Designing a minibinder against an archaeal AraC effector-binding domain-containing protein

Target sequence: MDYMEVRLERLETMRALYAHALSETPEEDAASKVRGWAEPRGLLDEGSGARHFGRNTYPTNDPEPHGYESYITIGPDMETEDSLEIREIPGGLYAALRFKGLENITEAWGRIHGWIEESEYEKVDWRRGEHGWVNGYEEHLNPREESQSEWVFDLWIQLKE

Starting binder: MEIPDELREAIRRHAEAVERGSPEAPALKWEARVAAYDLFAEHDLVPIPAVVEVGKRKVRKDPELKALLREVGQRMLNAGLDVPEARILLALAE

The two are predicted to dock like this:
Amino acid sequence: MDYMEVRLERLETMRALYAHALSETPEEDAASKVRGWAEPRGLLDEGSGARHFGRNTYPTNDPEPHGYESYITIGPDMETEDSLEIREIPGGLYAALRFKGLENITEAWGRIHGWIEESEYEKVDWRRGEHGWVNGYEEHLNPREESQSEWVFDLWIQLKE
Amino acid sequence: MEIPDELREAIRRHAEAVERGSPEAPALKWEARVAAYDLFAEHDLVPIPAVVEVGKRKVRKDPELKALLREVGQRMLNAGLDVPEARILLALAE
């Protein structure tokens, strides 16, 4: 898998544990909530197959606080409870781009959007979510890694078919 | 091409609240910021600084859109809405 190259990939619809945070550190805060539900259920274990997604909610603030949504996928057969927040990541065709290092995230977003703009494809539009406007997803591929420069992400933007 | 009615109304409501010194002004400012996203969504524009240059290329090809974004961004600023969304609208229309 080459870094900073756009690819086309189809995702299945995925159910996920979900949280939103609006704070000075919303990525950490939202992730903490979903991890709190995920850990007792084995979803953080090596080999569980759980995938970790997130995205900013808009408008954002400058300076903080700002908003973030965090997702940890659950299997199709996992039983749910009223105390859990569950949402879907929609299946369909996506443009995807893998990159390494959190410091490269701004360049990566510019590259995937630029690629789509020069392509024959149209993005699925911004949509109004529960906590603001949303677009695209960031998938953290190595969530147990502590060093931000070693983090590996996939960016995902759904395309109209 | 015209300013969306909801955004026009949100700008007006905020301006009136500021003029009266209403405690609702901060909430109305937020509503105007949210309403600007209808415009971004309608024209498939991404109001993120990292992606503004991509958007400029698209807007440059559409003089009516360019004029609309400039008008809306300026109207927001003139109404006291010095917010990131207004600045991004003006940047897209450069």

All structures and outcomes here are computed rather than measured, with each substitution judged from a predicted model of the interface.

1. What happens when the binder takes valine 34 to isoleucine, isoleucine 48 to phenylalanine and valine 54 to threonine? The variant ranks worse than the starting design, which is kept. All three positions retain their partners, and binder Phe48 and Ala41 also reach target Trp126. Added contact is evidently no guarantee of improvement, and the cause of the decline is unclear.

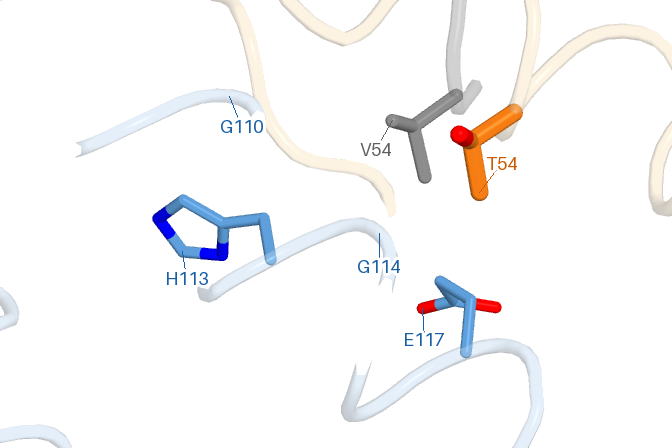
Valine 54 to threonine near target Gly114 and Glu117, with the old side chain gray, the new one orange and target residues blue. These views use one predicted model apiece and draw its polar contacts as dashes; some don't hold up in repeat predictions, and the text doesn't count them.

2. How does tyrosine 37 to serine, in the binder's second helix, fare? It is predicted to bind worse. The tyrosine lies against target Tyr58, Pro59 and Trp133, whereas serine reaches only Tyr58. A large ring probably bridges these three cyclic side chains in a way a small polar group cannot.

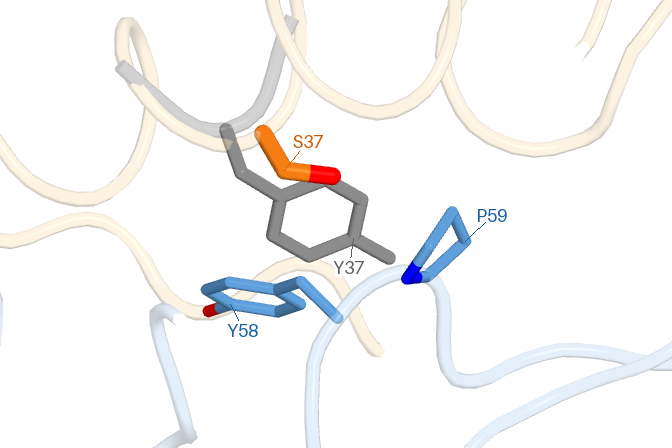
Tyrosine 37 to serine beside target Tyr58 and Pro59, with the old binder overlaid on the new pose.

3. What follows from isoleucine 48 to glycine and alanine 50 to glycine, both in a binder loop? This variant ranks better and becomes the best design so far. Contact with target Tyr58 and Thr106 fades at these positions and binder Arg57 loses its salt bridge to target Glu118, but binder Val51 gains target Trp109. A trimmer, more flexible loop may let Val51 settle in, though neither glycine can be credited alone.

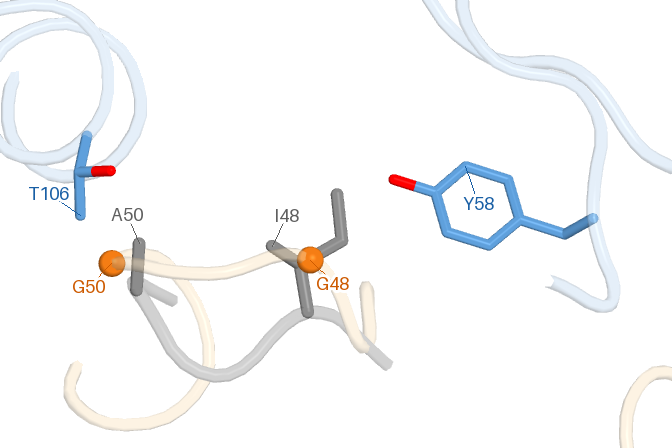
Isoleucine 48 and alanine 50 to glycine, with target Tyr58 and Thr106.

4. What about glycine 50 to leucine, valine 51 to isoleucine and valine 54 to tyrosine? Predicted binding is far worse than for the best design so far. Binder Leu50 meets target Thr106 and Glu107, but the third helix gives up contacts: position 51 loses target Trp109, and both position 54 and Lys58 lose target Glu117. The combined bulk may displace that helix.

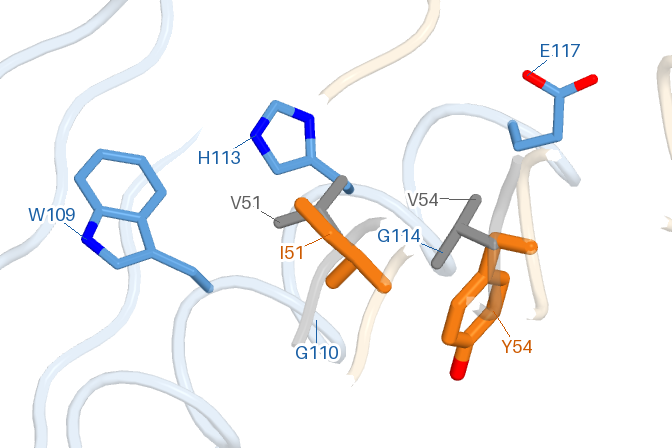
Valine 51 to isoleucine and valine 54 to tyrosine, facing target Trp109, His113 and Glu117.

5. How does the binder respond to aspartate 38 to isoleucine, glycine 50 to tyrosine and valine 51 to histidine? It ranks far worse. Binder Tyr50 rests on target Thr106, but His51 loses target Trp109 and Ile38 only grazes target Trp133. Binder Arg33 also loses its hydrogen bonds to target Thr60 and Asn61, suggesting a disturbance beyond the substituted sites.

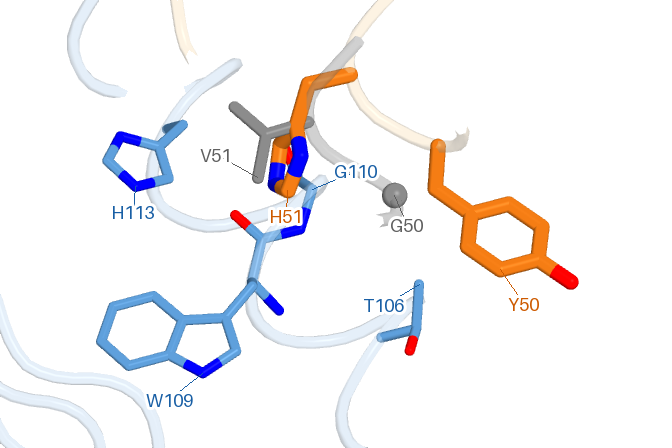
Glycine 50 to tyrosine and valine 51 to histidine, near target Thr106, Trp109 and His113.

6. What do glycine 50 to glutamine and, in the fifth helix, glutamate 85 to threonine do? The pair is predicted to bind far worse. Both original residues only skim the target, and the variant cannot be placed reliably, so contacts offer no explanation. It is the third sharp decline involving a larger residue at binder position 50, always alongside other substitutions.

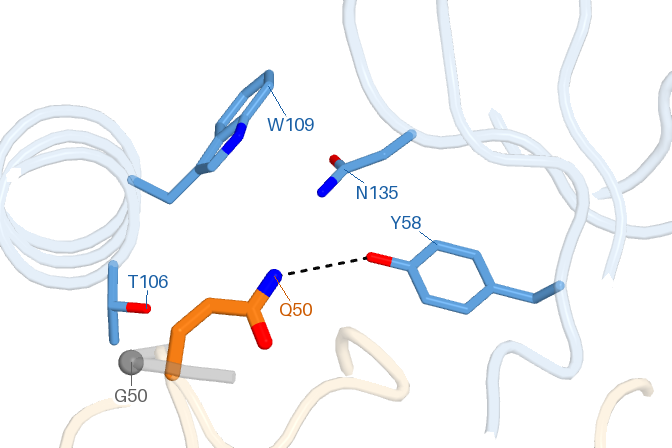
Glycine 50 to glutamine, with target Thr106 and Trp109.

7. Where do valine 34 to isoleucine and alanine 41 to valine, both in the second helix, leave the design? It ranks worse. Binder Ile34 stays on target Pro59 and Val41 adds target Trp126 to its Trp133 contact, but binder Leu45 loses its backbone hydrogen bond to Trp126. Extra bulk may hold the neighboring loop away.

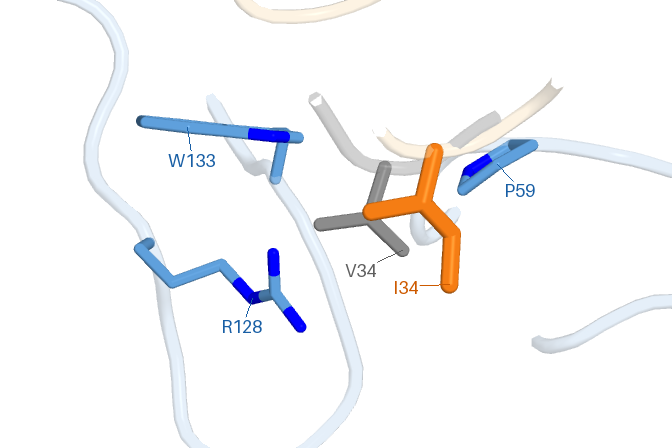
Valine 34 to isoleucine beside target Pro59 and Trp133.

8. What is the effect of phenylalanine 40 to tryptophan, alanine 41 to aspartate and aspartate 44 to glutamate? The variant ranks far worse, and its position on the target is uncertain. Binder Ala41 normally sits against target Trp133, where burying a carboxylate could be costly, but the other two substitutions may also contribute.

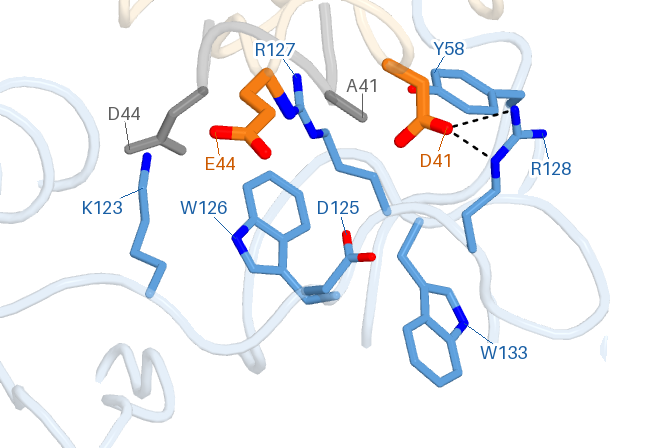
Alanine 41 to aspartate and aspartate 44 to glutamate, with target Lys123, Trp126 and Trp133.

9. What does valine 51 to tyrosine do alone? It is predicted to bind far worse. The tyrosine keeps target Trp109 and His113 and adds Gly110, so lost contacts are not the explanation. More likely, the space against this target helix suits a compact side chain and accommodates a ring poorly.

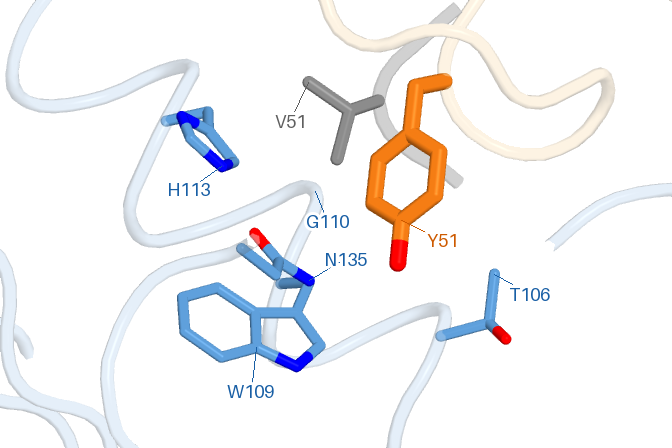
Valine 51 to tyrosine among target Trp109, Gly110 and His113.

10. How do aspartate 44 to glutamate and valine 51 to leucine compare with the best design so far? Together they rank worse. Binder position 44 loses its salt bridge to target Lys123 and now lies near the similarly charged Glu122. Binder Leu51 adds target Gly110, while Val54 loses target Glu117. Either charge or crowding could be responsible.

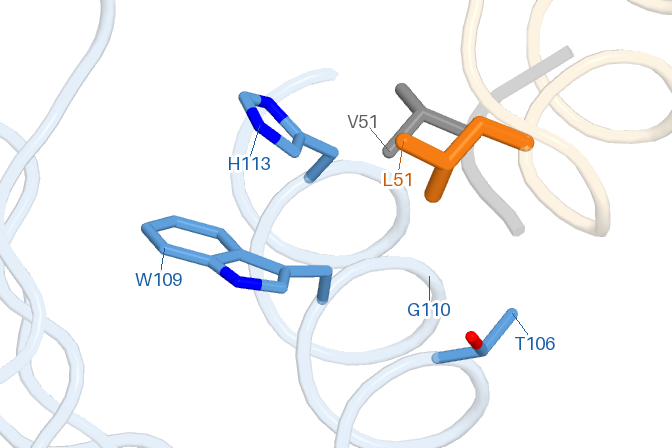
Valine 51 to leucine near target Trp109, Gly110 and His113.

11. What if phenylalanine 40 to valine accompanies valine 51 to tyrosine? Predicted binding is far worse, with no dependable model of the complex. Binder Phe40 only brushes target Trp126 beforehand, and shrinking it does not rescue Tyr51, which causes a large decline by itself.

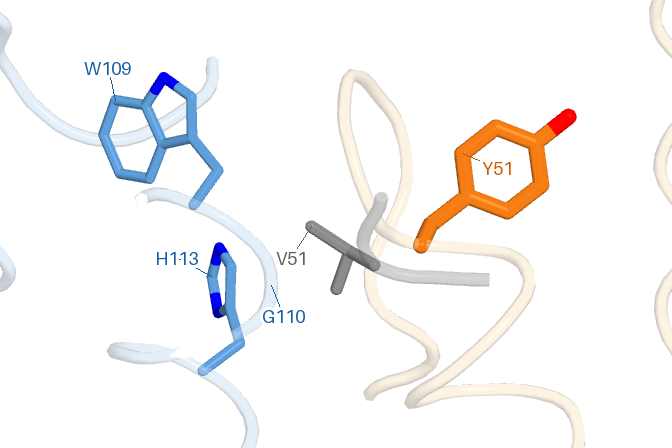
Valine 51 to tyrosine, shown with target Trp109, Gly110 and His113.

12. What comes of aspartate 38 to threonine in the second helix? The variant is predicted to bind better and becomes the best design so far. Threonine keeps the contact with target Trp133, and binder Glu6 gains a salt bridge to target Arg128. A small, uncharged residue with a methyl group plausibly suits the indole ring better than a carboxylate does.

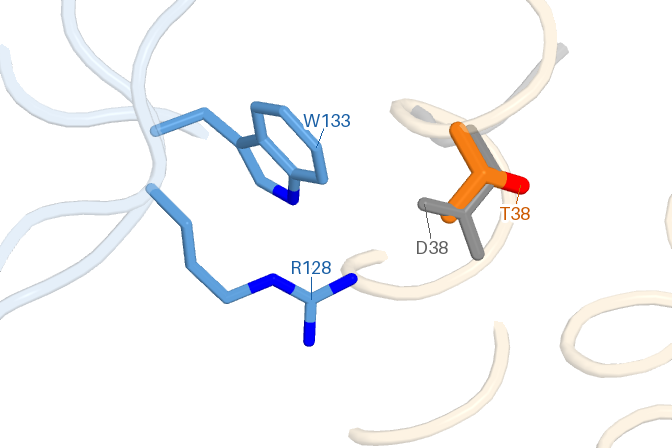
Aspartate 38 to threonine beside target Arg128 and Trp133.

13. How does aspartate 44 to glycine, in the binder's loop, fare? It ranks about the same and is not kept. The salt bridge to target Lys123 gives way to a backbone hydrogen bond with that residue, and a negative charge near target Asp125 disappears. These effects may roughly cancel.

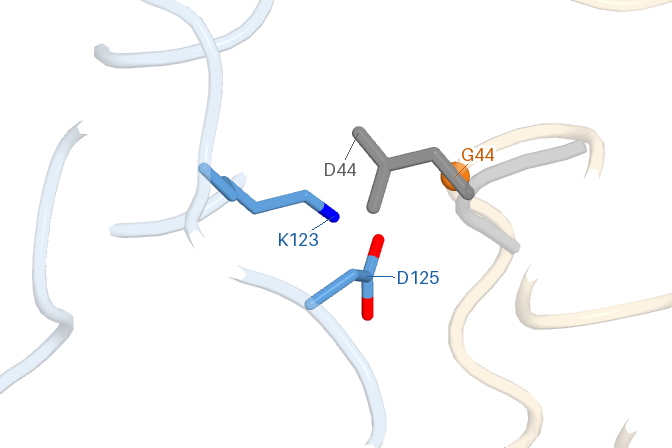
Aspartate 44 to glycine near target Lys123 and Asp125.

14. What results from arginine 57 to phenylalanine in the third helix? This variant ranks worse. The arginine makes only glancing contact with target Gly114, as does the phenylalanine with target Glu118, so contacts explain little. A positive charge may suit this acidic neighborhood better than a nonpolar ring.

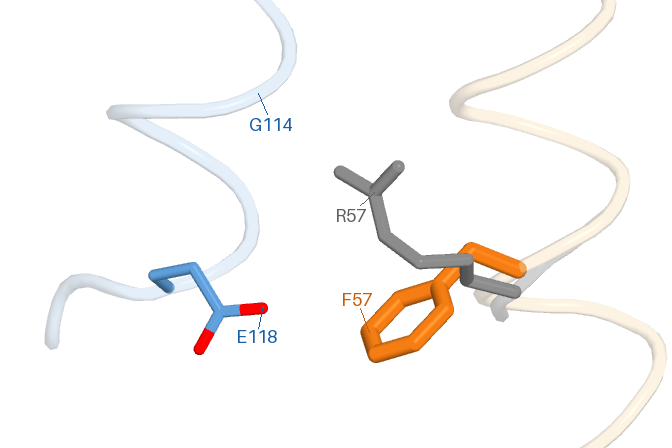
Arginine 57 to phenylalanine, with target Gly114 and Glu118.

15. What happens with aspartate 44 to glycine, glycine 48 to isoleucine and leucine 77 to arginine? The variant is predicted to bind better, and all three are kept. Binder Gly44 makes its backbone hydrogen bond to target Lys123, and Ile48 nestles against target Tyr58 and Trp126, where glycine had no lasting contact. Position 77, in the binder's fourth helix, has no stable target partner before or after. Since Gly44 alone is neutral, Ile48 is a plausible source of the gain, but it is not tested separately.

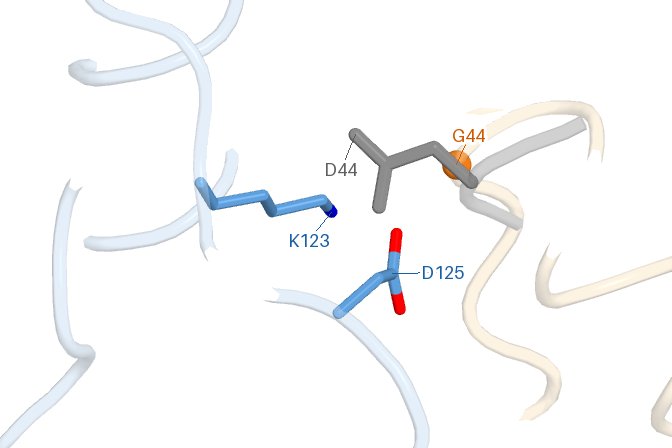
Aspartate 44 to glycine, shown with target Lys123 and Asp125.

Variant 15 is the best overall and ranks far better than the start, with a confidently predicted interface. It carries Thr38, Gly44, Gly50 and Arg77, with the original Ile48 restored.

Final binder: MEIPDELREAIRRHAEAVERGSPEAPALKWEARVAAYTLFAEHGLVPIPGVVEVGKRKVRKDPELKALLREVGQRMRNAGLDVPEARILLALAE

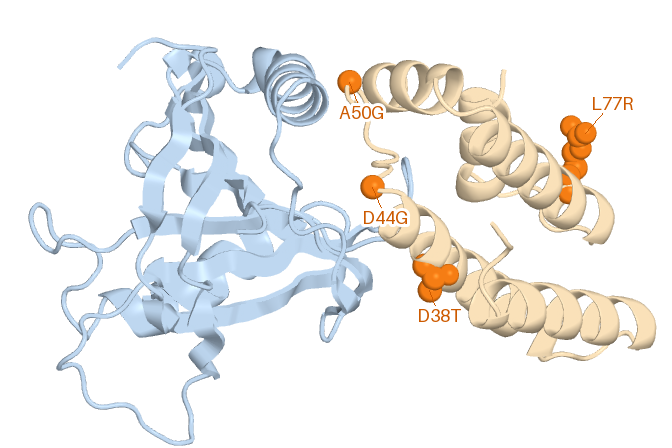
The final complex, with the target pale blue, the binder pale orange and side chains that differ from the start as orange spheres.

The predictions favor a binder that covers the target's ring-rich surface of Tyr58, Pro59, Trp126 and Trp133. On the binder, that means an aromatic Tyr37 reaching all four, nonpolar Trp30, Val34, Pro47 and Ile48 around it, and small, uncharged Thr38 and Ala41. Polar contacts complete the patch: binder Arg33 with target Thr60 and Asn61, binder Glu6 with target Arg128, and backbone hydrogen bonds from binder Gly44 and Leu45 to target Lys123 and Trp126. A salt bridge at binder position 44 appears dispensable.

Against the target helix spanning Thr106 to Glu117, the predictions favor compact binder residues, namely Gly50, Val51 and Val54, with Arg57 and Lys58 near the target's glutamates. The clearest things to avoid are tyrosine at binder position 51, serine at 37 and phenylalanine at 57. Larger residues at 34, 41, 50 and 54 also look unfavorable, although that evidence comes only from combined substitutions.